# A nanobody on the helices of prefoldin subunit alpha

The surface we are looking at is helical, with a patch of leucines and small residues bordered by arginines, lysines and glutamates. It belongs to our target, prefoldin subunit alpha from Candidatus Altarchaeota, and the binder covering it is a nanobody.

Here is the target, possibly a single domain of the protein: MKMEPSQDKENQVRGLLYQLEVGRKQLDQLVKQEQMIEGALMEINSTVDALNTLKNQKPGDAIMVQVGAGSFMKAKLEDTENVLVGIGAGMSVEKKIPDAVQALQERRTSLTESLKSLRKTMGELTLRIADLNAQAEKMMGPLA

And here is the starting nanobody: EVQLVESGGGLVQAGGSLRLSCVASGITIKGKYMAWYRQPPGNERDWVATIGYLSTSYADSVKGRFTVSRDNAKNTLYLQMNSLEPEDTATYYCWDLRNRIWGQGTLVTVSS

Structure prediction before any mutation:
């Protein structure tokens, strides 16, 4: 008696392919999160560099302010000891530059830890996807 | 066709160093999310390191000893491995996340 692939085997293959689809979509979501965290770290690094440069400036010094798309306008520094720091919801608070740098350093540390954890999870998911692919190939190879 | 080819593996004494290379063809690696994995003999593959657009991350077991980098002009990903231990013995694989492809691997053997 020659047996066609059983309904159970066909259901198992369909289950593996579904798990592969879910895993790949999860990985794509993690990639988007990784890109957002890297973007935030880049912004923090640039801001810390800018704040550290202000330590060497005096009120009245000429500066160039970026307005976007590679365009700048001339301005003069009013305050070289304090900065306005965004705290969300369109609100800002005034902080001394060293305090602002410290707050940014703490946020950088937190995001760096999150990024490591995220990349570890991405690594584990990558290996799970590879394992699911291998299982699917094993089940389909003899019949394909 | 997109290919990743690892090289630079070999036999090295404990405490020694090796630099692995992963040459990419068919894609440009600049700014791409790439990773190194390793598979110890008789064991499952493990994540080692990731290089993203701006930053790198490392598994705890290799942090401080391994460095991932890339040379965009040569289209090559590197893994600098220092202070090697016998537990680092494995086949090392390069991974390109976007194209979901593996290299064929390069064997590193660390003798005590």
């Amino acid at each position: 008696m020659k047996m066609e692939p059983s309904q159970d085997k066909e259901n198992q293959v369909r289950g593996l392919l579904y798990q592969l689809e879910v895993g790949r979509k999860q990985l794509d979501q993690l990639v988007k999160q990784e890109q957002m965290i890297e973007g935030a770290l880049m912004e923090i690094n640039s801001t810390v560099d800018a704040l550290n440069t202000l330590k060497n400036q005096k009120p009245g010094d000429a500066i160039m302010v970026q307005v976007g798309a590679g365009s700048f306008m001339k301005a003069k520094l009013e305050d070289t000891e304090n900065v306005l720091v965004g705290i969300g919801a369109g609100m800002s608070v005034e902080k001394k530059i060293p305090d602002a740098v410290q707050a940014l350093q703490e946020r950088r540390t937190s995001l760096t830890e999150s990024l490591k954890s995220l990349r570890k999870t991405m690594g584990e998911l990558t290996l799970r996807i590879a394992d699911l692919n291998a299982q699917a190939e094993k089940m389909m190879g003899p019949l394909a | 066709e997109v290919q990743l080819v690892e090289s630079g593996g070999g036999l090295v004494q404990a405490g020694g160093s090796l630099r692995l290379s992963c040459v990419a063809s068919g894609i440009t690696i600049k700014g791409k999310y790439m990773a190194w994995y390793r598979q110890p003999p008789g064991n499952e593959r493990d994540w080692v390191a990731t290089i993203g657009y701006l930053s790198t991350s490392y598994a705890d077991s290799v942090k401080g000893r391994f460095t991932v980098s890339r040379d965009n002009a040569k289209n090559t990903l590197y893994l600098q491995m220092n202070s090697l231990e016998p537990e680092d013995t494995a086949t090392y694989y390069c991974w390109d996340l976007r194209n979901r492809i593996w290299g064929q691997g390069t064997l590193v053997t660390v003798s005590s």

All structures and binding outcomes here are computed predictions, with nothing measured. Numbering runs sequentially along each chain, without an antibody scheme. Each round edits the best design so far, which we call the baseline.

## The CDR3 edge and the CDR2 loop

We begin with glutamate in place of Arg100, in CDR3. There is reason to expect that this makes binding far weaker. The arginine sits near the target's like-charged Arg24, but forms a salt bridge with its Asp28. Glutamate could repel that aspartate, though the variant has no reliable pose in which to check. We keep the arginine.

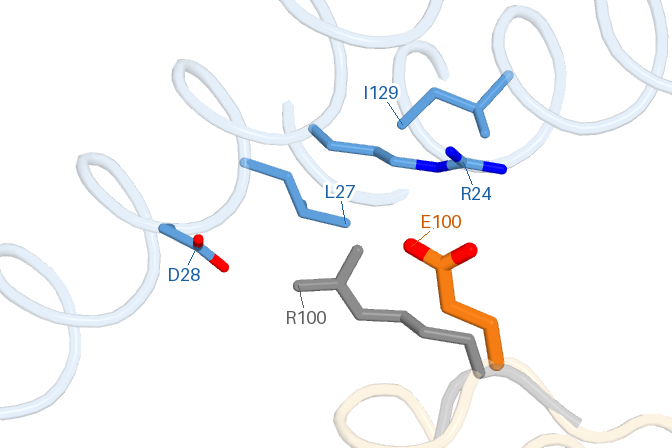
Glutamate (orange) in place of Arg100 (gray), overlaid on the earlier pose, with target Arg24, Leu27, Asp28 and Ile129 in blue. Dashes in these pictures mark polar contacts in a single prediction; the text counts only contacts that most of the models share.

Round two puts arginine in place of both Gly52 and Ser57, and leucine in place of Tyr58. Applied to this binder, these CDR2 edits are predicted to be very detrimental. Ser57 rests against the target's Lys116 and Arg119, hydrogen bonding to the latter, while the other two only graze the surface. Adding positive charge there plausibly causes repulsion, but no dependable structure emerges and no edit is isolated.

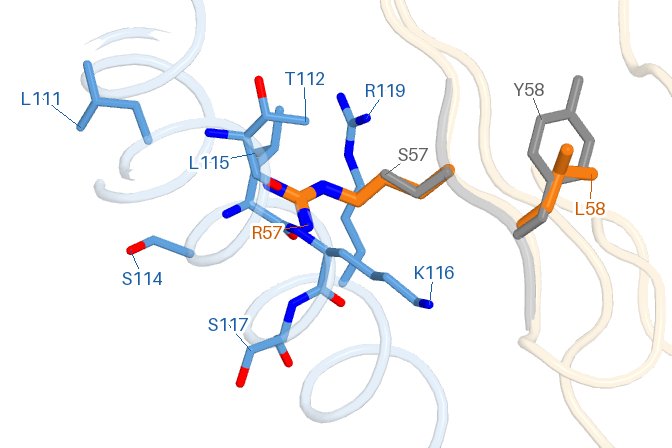
Arginine in place of Ser57 and leucine in place of Tyr58, overlaid on the earlier pose near target Leu115, Lys116 and Arg119.

When you put tyrosine in place of Arg100, predicted affinity falls sharply. A neutral ring cannot reproduce the salt bridge to target Asp28. That may contribute, although the new contacts are too uncertain to tell us.

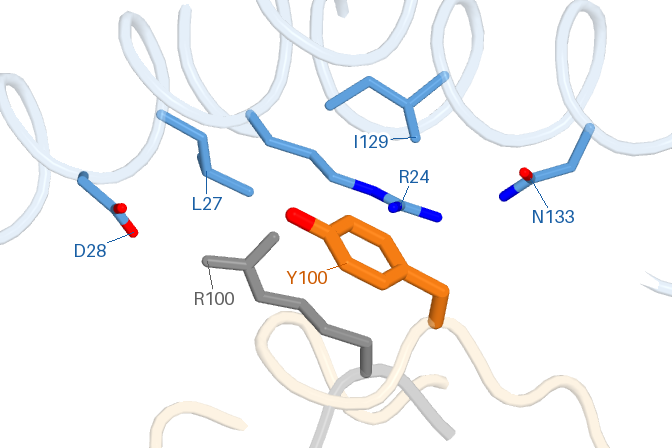
Tyrosine in place of Arg100, with target Arg24, Asp28 and Asn133.

Next, asparagine in place of Ser55 is likely, by prediction, to be much worse for binding than the baseline. This CDR2 serine hydrogen bonds to the target's Glu38 and Arg119, and its backbone also bonds to that glutamate. The variant cannot be placed with confidence. Asparagine is polar too, so perhaps its longer reach is what fails to fit.

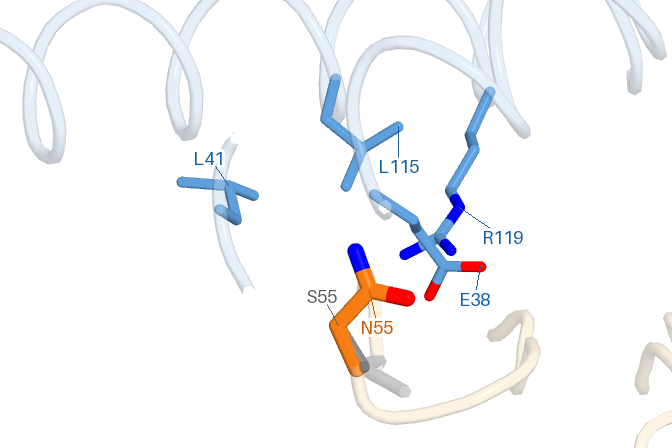
Asparagine in place of Ser55, overlaid on the earlier pose near target Glu38 and Arg119.

Round five brings phenylalanine in place of Leu54, leucine in place of Thr56 and isoleucine in place of Tyr58; relative to the baseline, modelled binding deteriorates greatly. Leu54 lies against the target's Glu38 and Met42, whereas the other two make only glancing contact. With three edits and no trustworthy pose, the cause stays open.

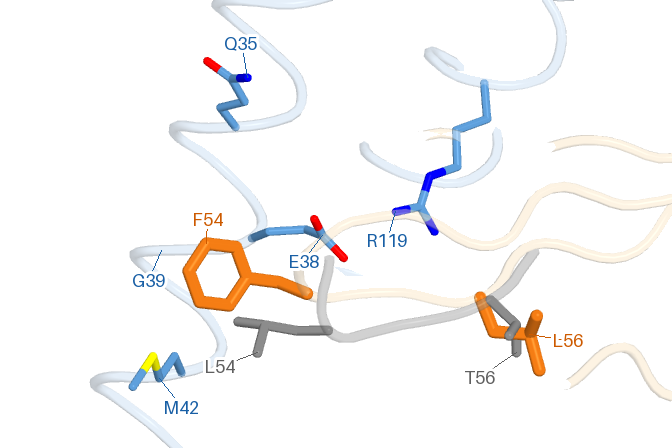
Phenylalanine in place of Leu54 and leucine in place of Thr56, overlaid on the earlier pose near target Glu38, Met42 and Arg119.

## CDR1 and the target's Glu34

Now take lysine in place of Tyr33, aspartate in place of Thr50 and phenylalanine in place of Tyr58. We can expect these together to make binding far weaker. In the baseline, Tyr33 leans on target Glu34, Thr50 leans on target Arg119, and Tyr58 brushes target Lys116. Both new charges look complementary, yet no convincing complex results. One possibility is that stripping water from them costs more than pairing repays.

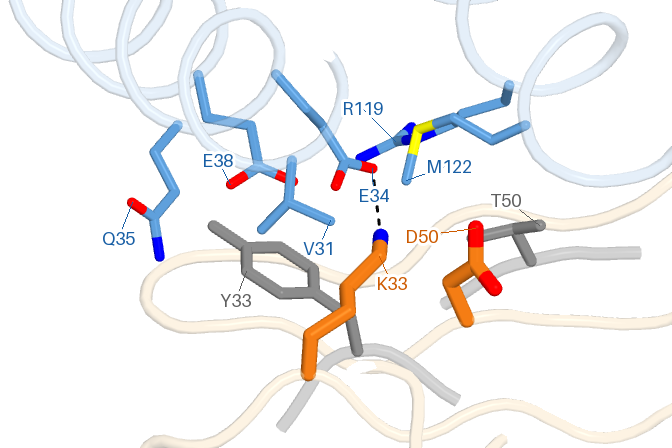
Lysine in place of Tyr33 and aspartate in place of Thr50, with target Glu34, Glu38 and Arg119.

Applied alone, serine in place of Tyr33 is predicted to be about neutral for binding. Ring packing against target Glu34 gives way to a hydrogen bond, which may be an even trade. Elsewhere, the binder's Arg100 gains packing and a hydrogen bond to the backbone of target Arg24, while the binder's Trp47 leaves target Gly123. The starting design remains our baseline.

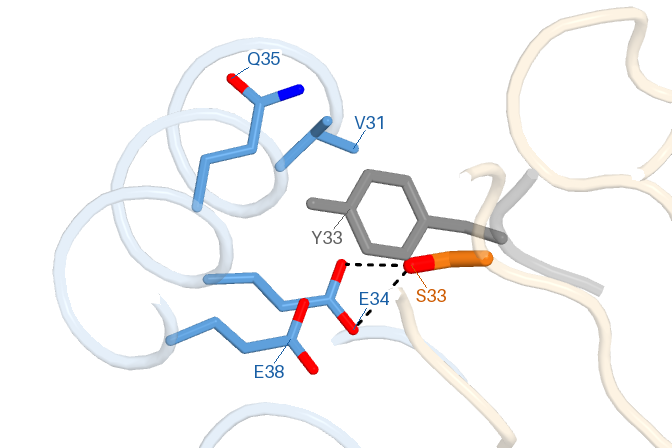
Serine in place of Tyr33, with target Val31, Glu34, Gln35 and Glu38.

## The base of CDR3

When you put histidine in place of Trp95, predicted affinity rises. Both rings sit against the target's Thr126, so the smaller, more polar one may simply suit that threonine better. Meanwhile the binder's Arg100 settles against target Arg24 and loses its salt bridge to target Asp28, so that bridge appears dispensable here. The contacts do not clearly explain the gain. We carry His95 forward in the new baseline.

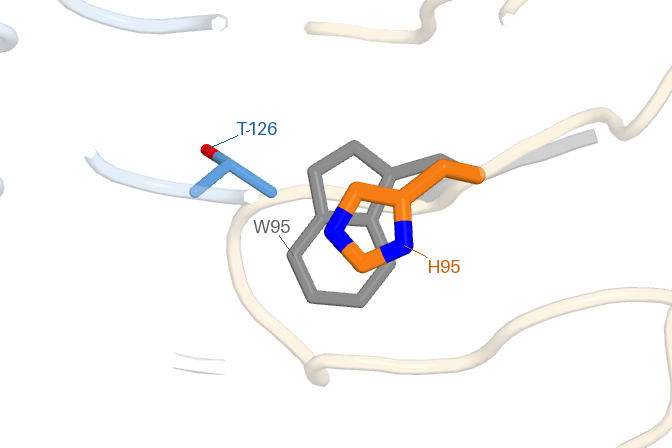
Histidine in place of Trp95, beside target Thr126.

## The CDR2 and CDR3 sides of the interface

Histidine in place of Leu54 is likely to be detrimental to modelled binding, relative to this baseline. The backbone hydrogen bond to target Glu38 survives, as does contact with target Met42, but packing against the glutamate disappears. This suggests that the side chain does best when it covers both.

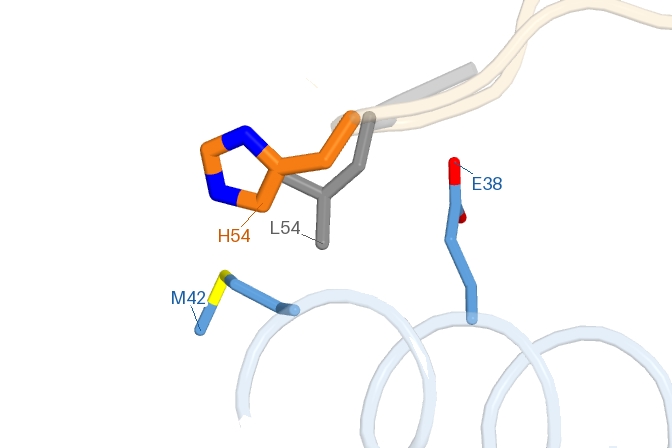
Histidine in place of Leu54, with target Glu38 and Met42.

Round ten combines threonine in place of Ser55, lysine in place of Arg98 and glutamate in place of Arg100; against the baseline, computed binding deteriorates. Threonine keeps the serine's hydrogen bonds to target Glu38 and Arg119, and binder position 98 has no stable contact before or after. Glu100 turns a like-charge encounter with target Arg24 into a salt bridge. These contacts look harmless or helpful, and leave the loss unexplained.

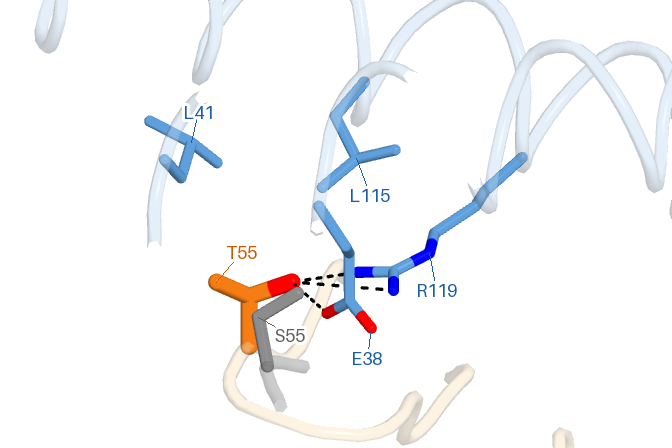
Threonine in place of Ser55, with target Glu38, Leu41, Leu115 and Arg119.

Then comes glutamate in place of Arg100 by itself, this time with His95 present. There is reason to expect far weaker binding. The glutamate keeps the packing against target Arg24, forms a salt bridge with it, and hydrogen bonds to target Asn133. The binder's Trp47 loses touch with target Gly123, but that also happens in the neutral seventh round. So an attractive local contact is no guarantee of a better design.

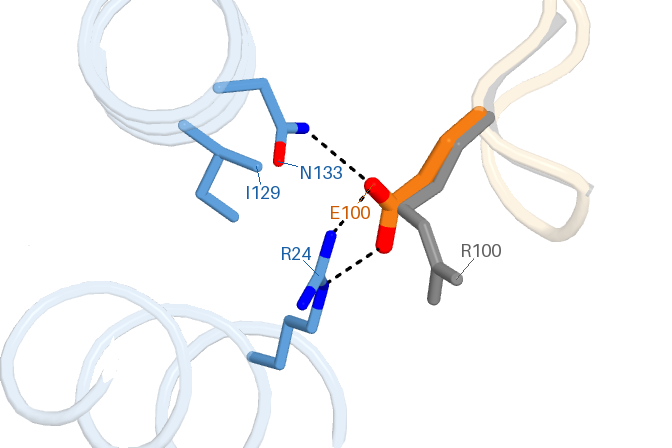
Glutamate in place of Arg100, with target Arg24, Ile129 and Asn133.

Round twelve puts aspartate in place of both Gly52 and Ser57, and serine in place of Thr56. Applied together, they are predicted to be highly detrimental to binding. Asp52 gains a salt bridge to target Arg119, but Asp57 loses the serine's packing and hydrogen bond, and Ser56 makes no lasting contact.

The whole binder also shifts. Its Tyr33 and Leu97 find new contacts, while its framework residue Tyr37 comes off target Gly123 and Thr126, and its Trp47 comes off target Arg119. The new charge pair seems to come at the expense of the wider fit.

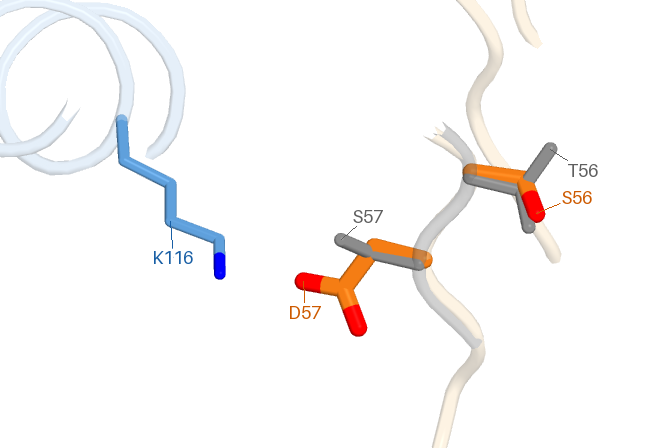
Aspartate in place of Ser57 and serine in place of Thr56, near target Lys116, with the old binder overlaid on the new pose.

When you put phenylalanine in place of Leu97, in CDR3, computed affinity drops steeply. The leucine makes a hydrophobic contact with the target's Leu27. Phenylalanine is also hydrophobic, but its rigid ring may be too bulky here. That remains an inference, since the variant's placement is unresolved.

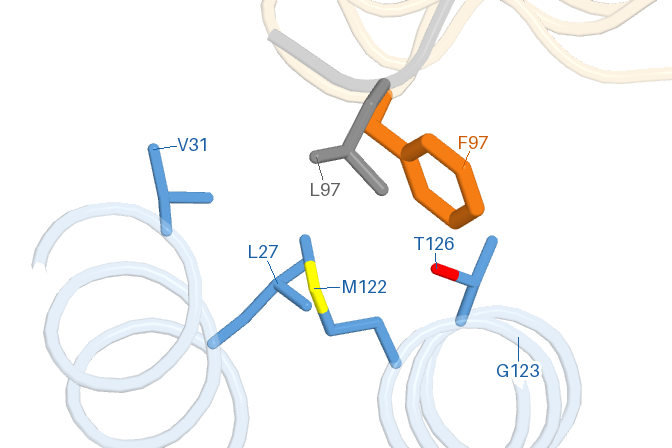
Phenylalanine in place of Leu97, overlaid on the earlier pose near target Leu27, Val31, Met122 and Thr126.

Now we have valine in place of Tyr53, tyrosine in place of Leu54 and glutamate in place of Arg100. Relative to the baseline, this set is expected to benefit binding. Binder positions 53 and 54 keep their backbone hydrogen bonds to target Glu38. Tyr54 covers both that glutamate and target Met42, as leucine does, and Glu100 forms its salt bridge with target Arg24.

Because Glu100 alone does so poorly, we might suspect that the CDR2 edits supply the gain or change how the glutamate is tolerated. Neither is tested separately, so all three go into the baseline together.

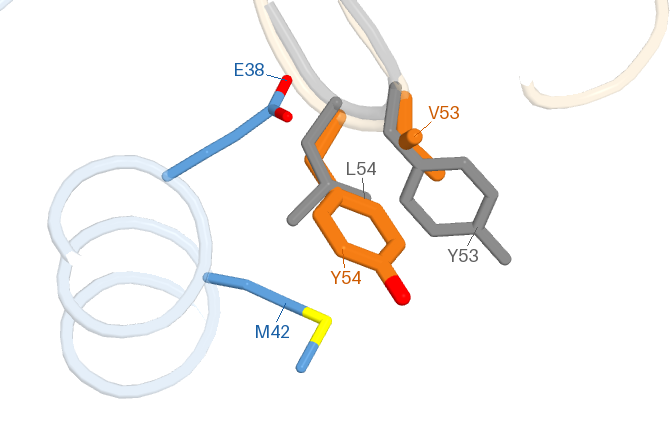
Tyrosine in place of Leu54 and valine in place of Tyr53, with target Glu38 and Met42.

## Around the target's Glu34 and Gln35

Round fifteen is histidine in place of Tyr33; relative to the baseline, predicted binding improves. Tyrosine only rests against target Glu34. Histidine keeps that packing, adds a hydrogen bond to it, and also reaches target Met122, although the binder's Trp47 slips off target Gly123. It plausibly combines what tyrosine and serine each offer separately, a ring and a polar partner for the glutamate. His33 joins the baseline.

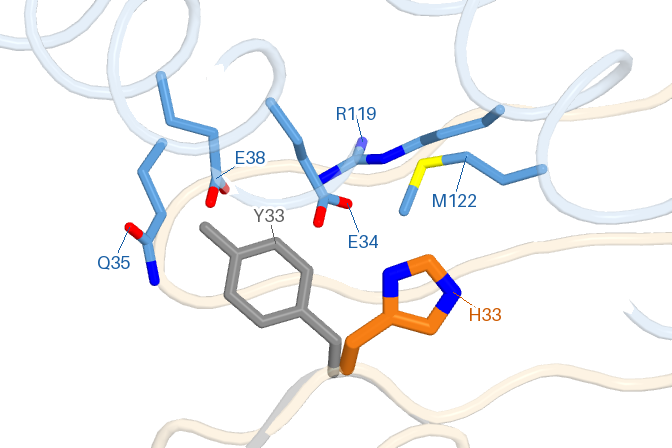
Histidine in place of Tyr33, with target Glu34, Glu38 and Met122.

With tyrosine in place of Arg98, there is reason to expect binding that is neither stronger nor weaker. The arginine merely skims the target's Gln35, and the tyrosine finds no consistent partner, so this CDR3 position probably contributes little. We keep Arg98.

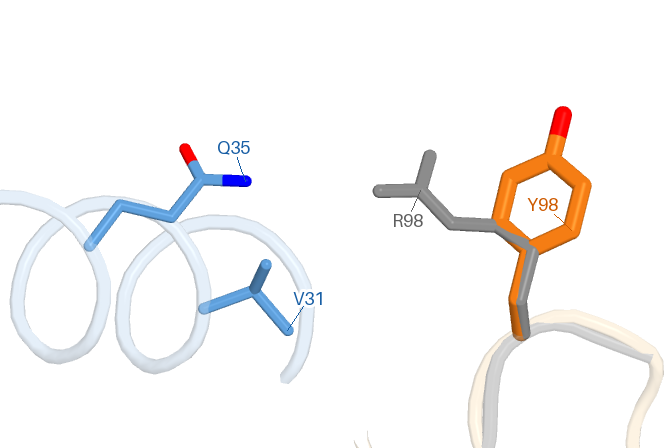
Tyrosine in place of Arg98, with target Val31 and Gln35.

## The whole interface

The best design overall carries His33, Val53, Tyr54, His95 and Glu100. It is predicted to bind far better than the start, and its interface is modelled with confidence.

Here is its sequence: EVQLVESGGGLVQAGGSLRLSCVASGITIKGKHMAWYRQPPGNERDWVATIGVYSTSYADSVKGRFTVSRDNAKNTLYLQMNSLEPEDTATYYCHDLRNEIWGQGTLVTVSS

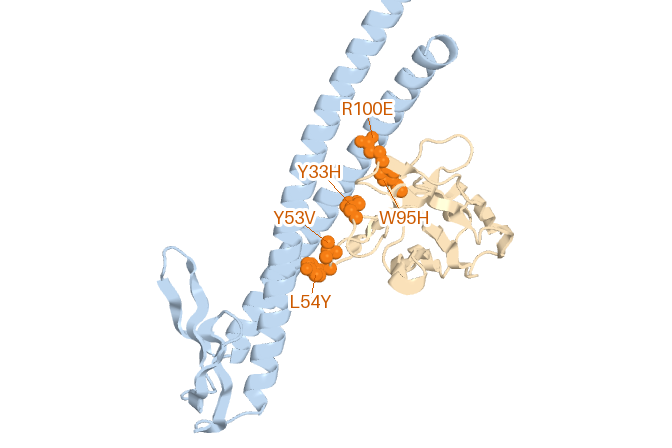
The whole final complex, with the target pale blue, the binder pale orange and the side chains that differ from the start as orange spheres.

So what does this target want? The predictions favor a binder whose framework lies across the helix running from target Lys116 to Ala130. The binder's Tyr37, Arg45, Trp47 and Trp102 supply that packing, and its Asp60 pairs with target Lys116, though none of these is tested by an edit.

In CDR2, they favor backbone hydrogen bonds from positions 53 to 55 to target Glu38, with a side chain at 54, such as leucine or tyrosine, that covers both that glutamate and target Met42. Small serines at binder positions 55 and 57 suit target Arg119. The clearest single gains are histidine at binder position 33, facing target Glu34, and histidine at 95, facing target Thr126. Leucine at 97 suits target Leu27.

The predictions argue against histidine at binder position 54, asparagine at 55 and phenylalanine at 97, and against the combinations that put charges of either sign at 52 and 57, or a lysine at 33 with an aspartate at 50. Position 100 calls for caution: tyrosine or glutamate alone fares badly, and glutamate is favored only alongside Val53 and Tyr54.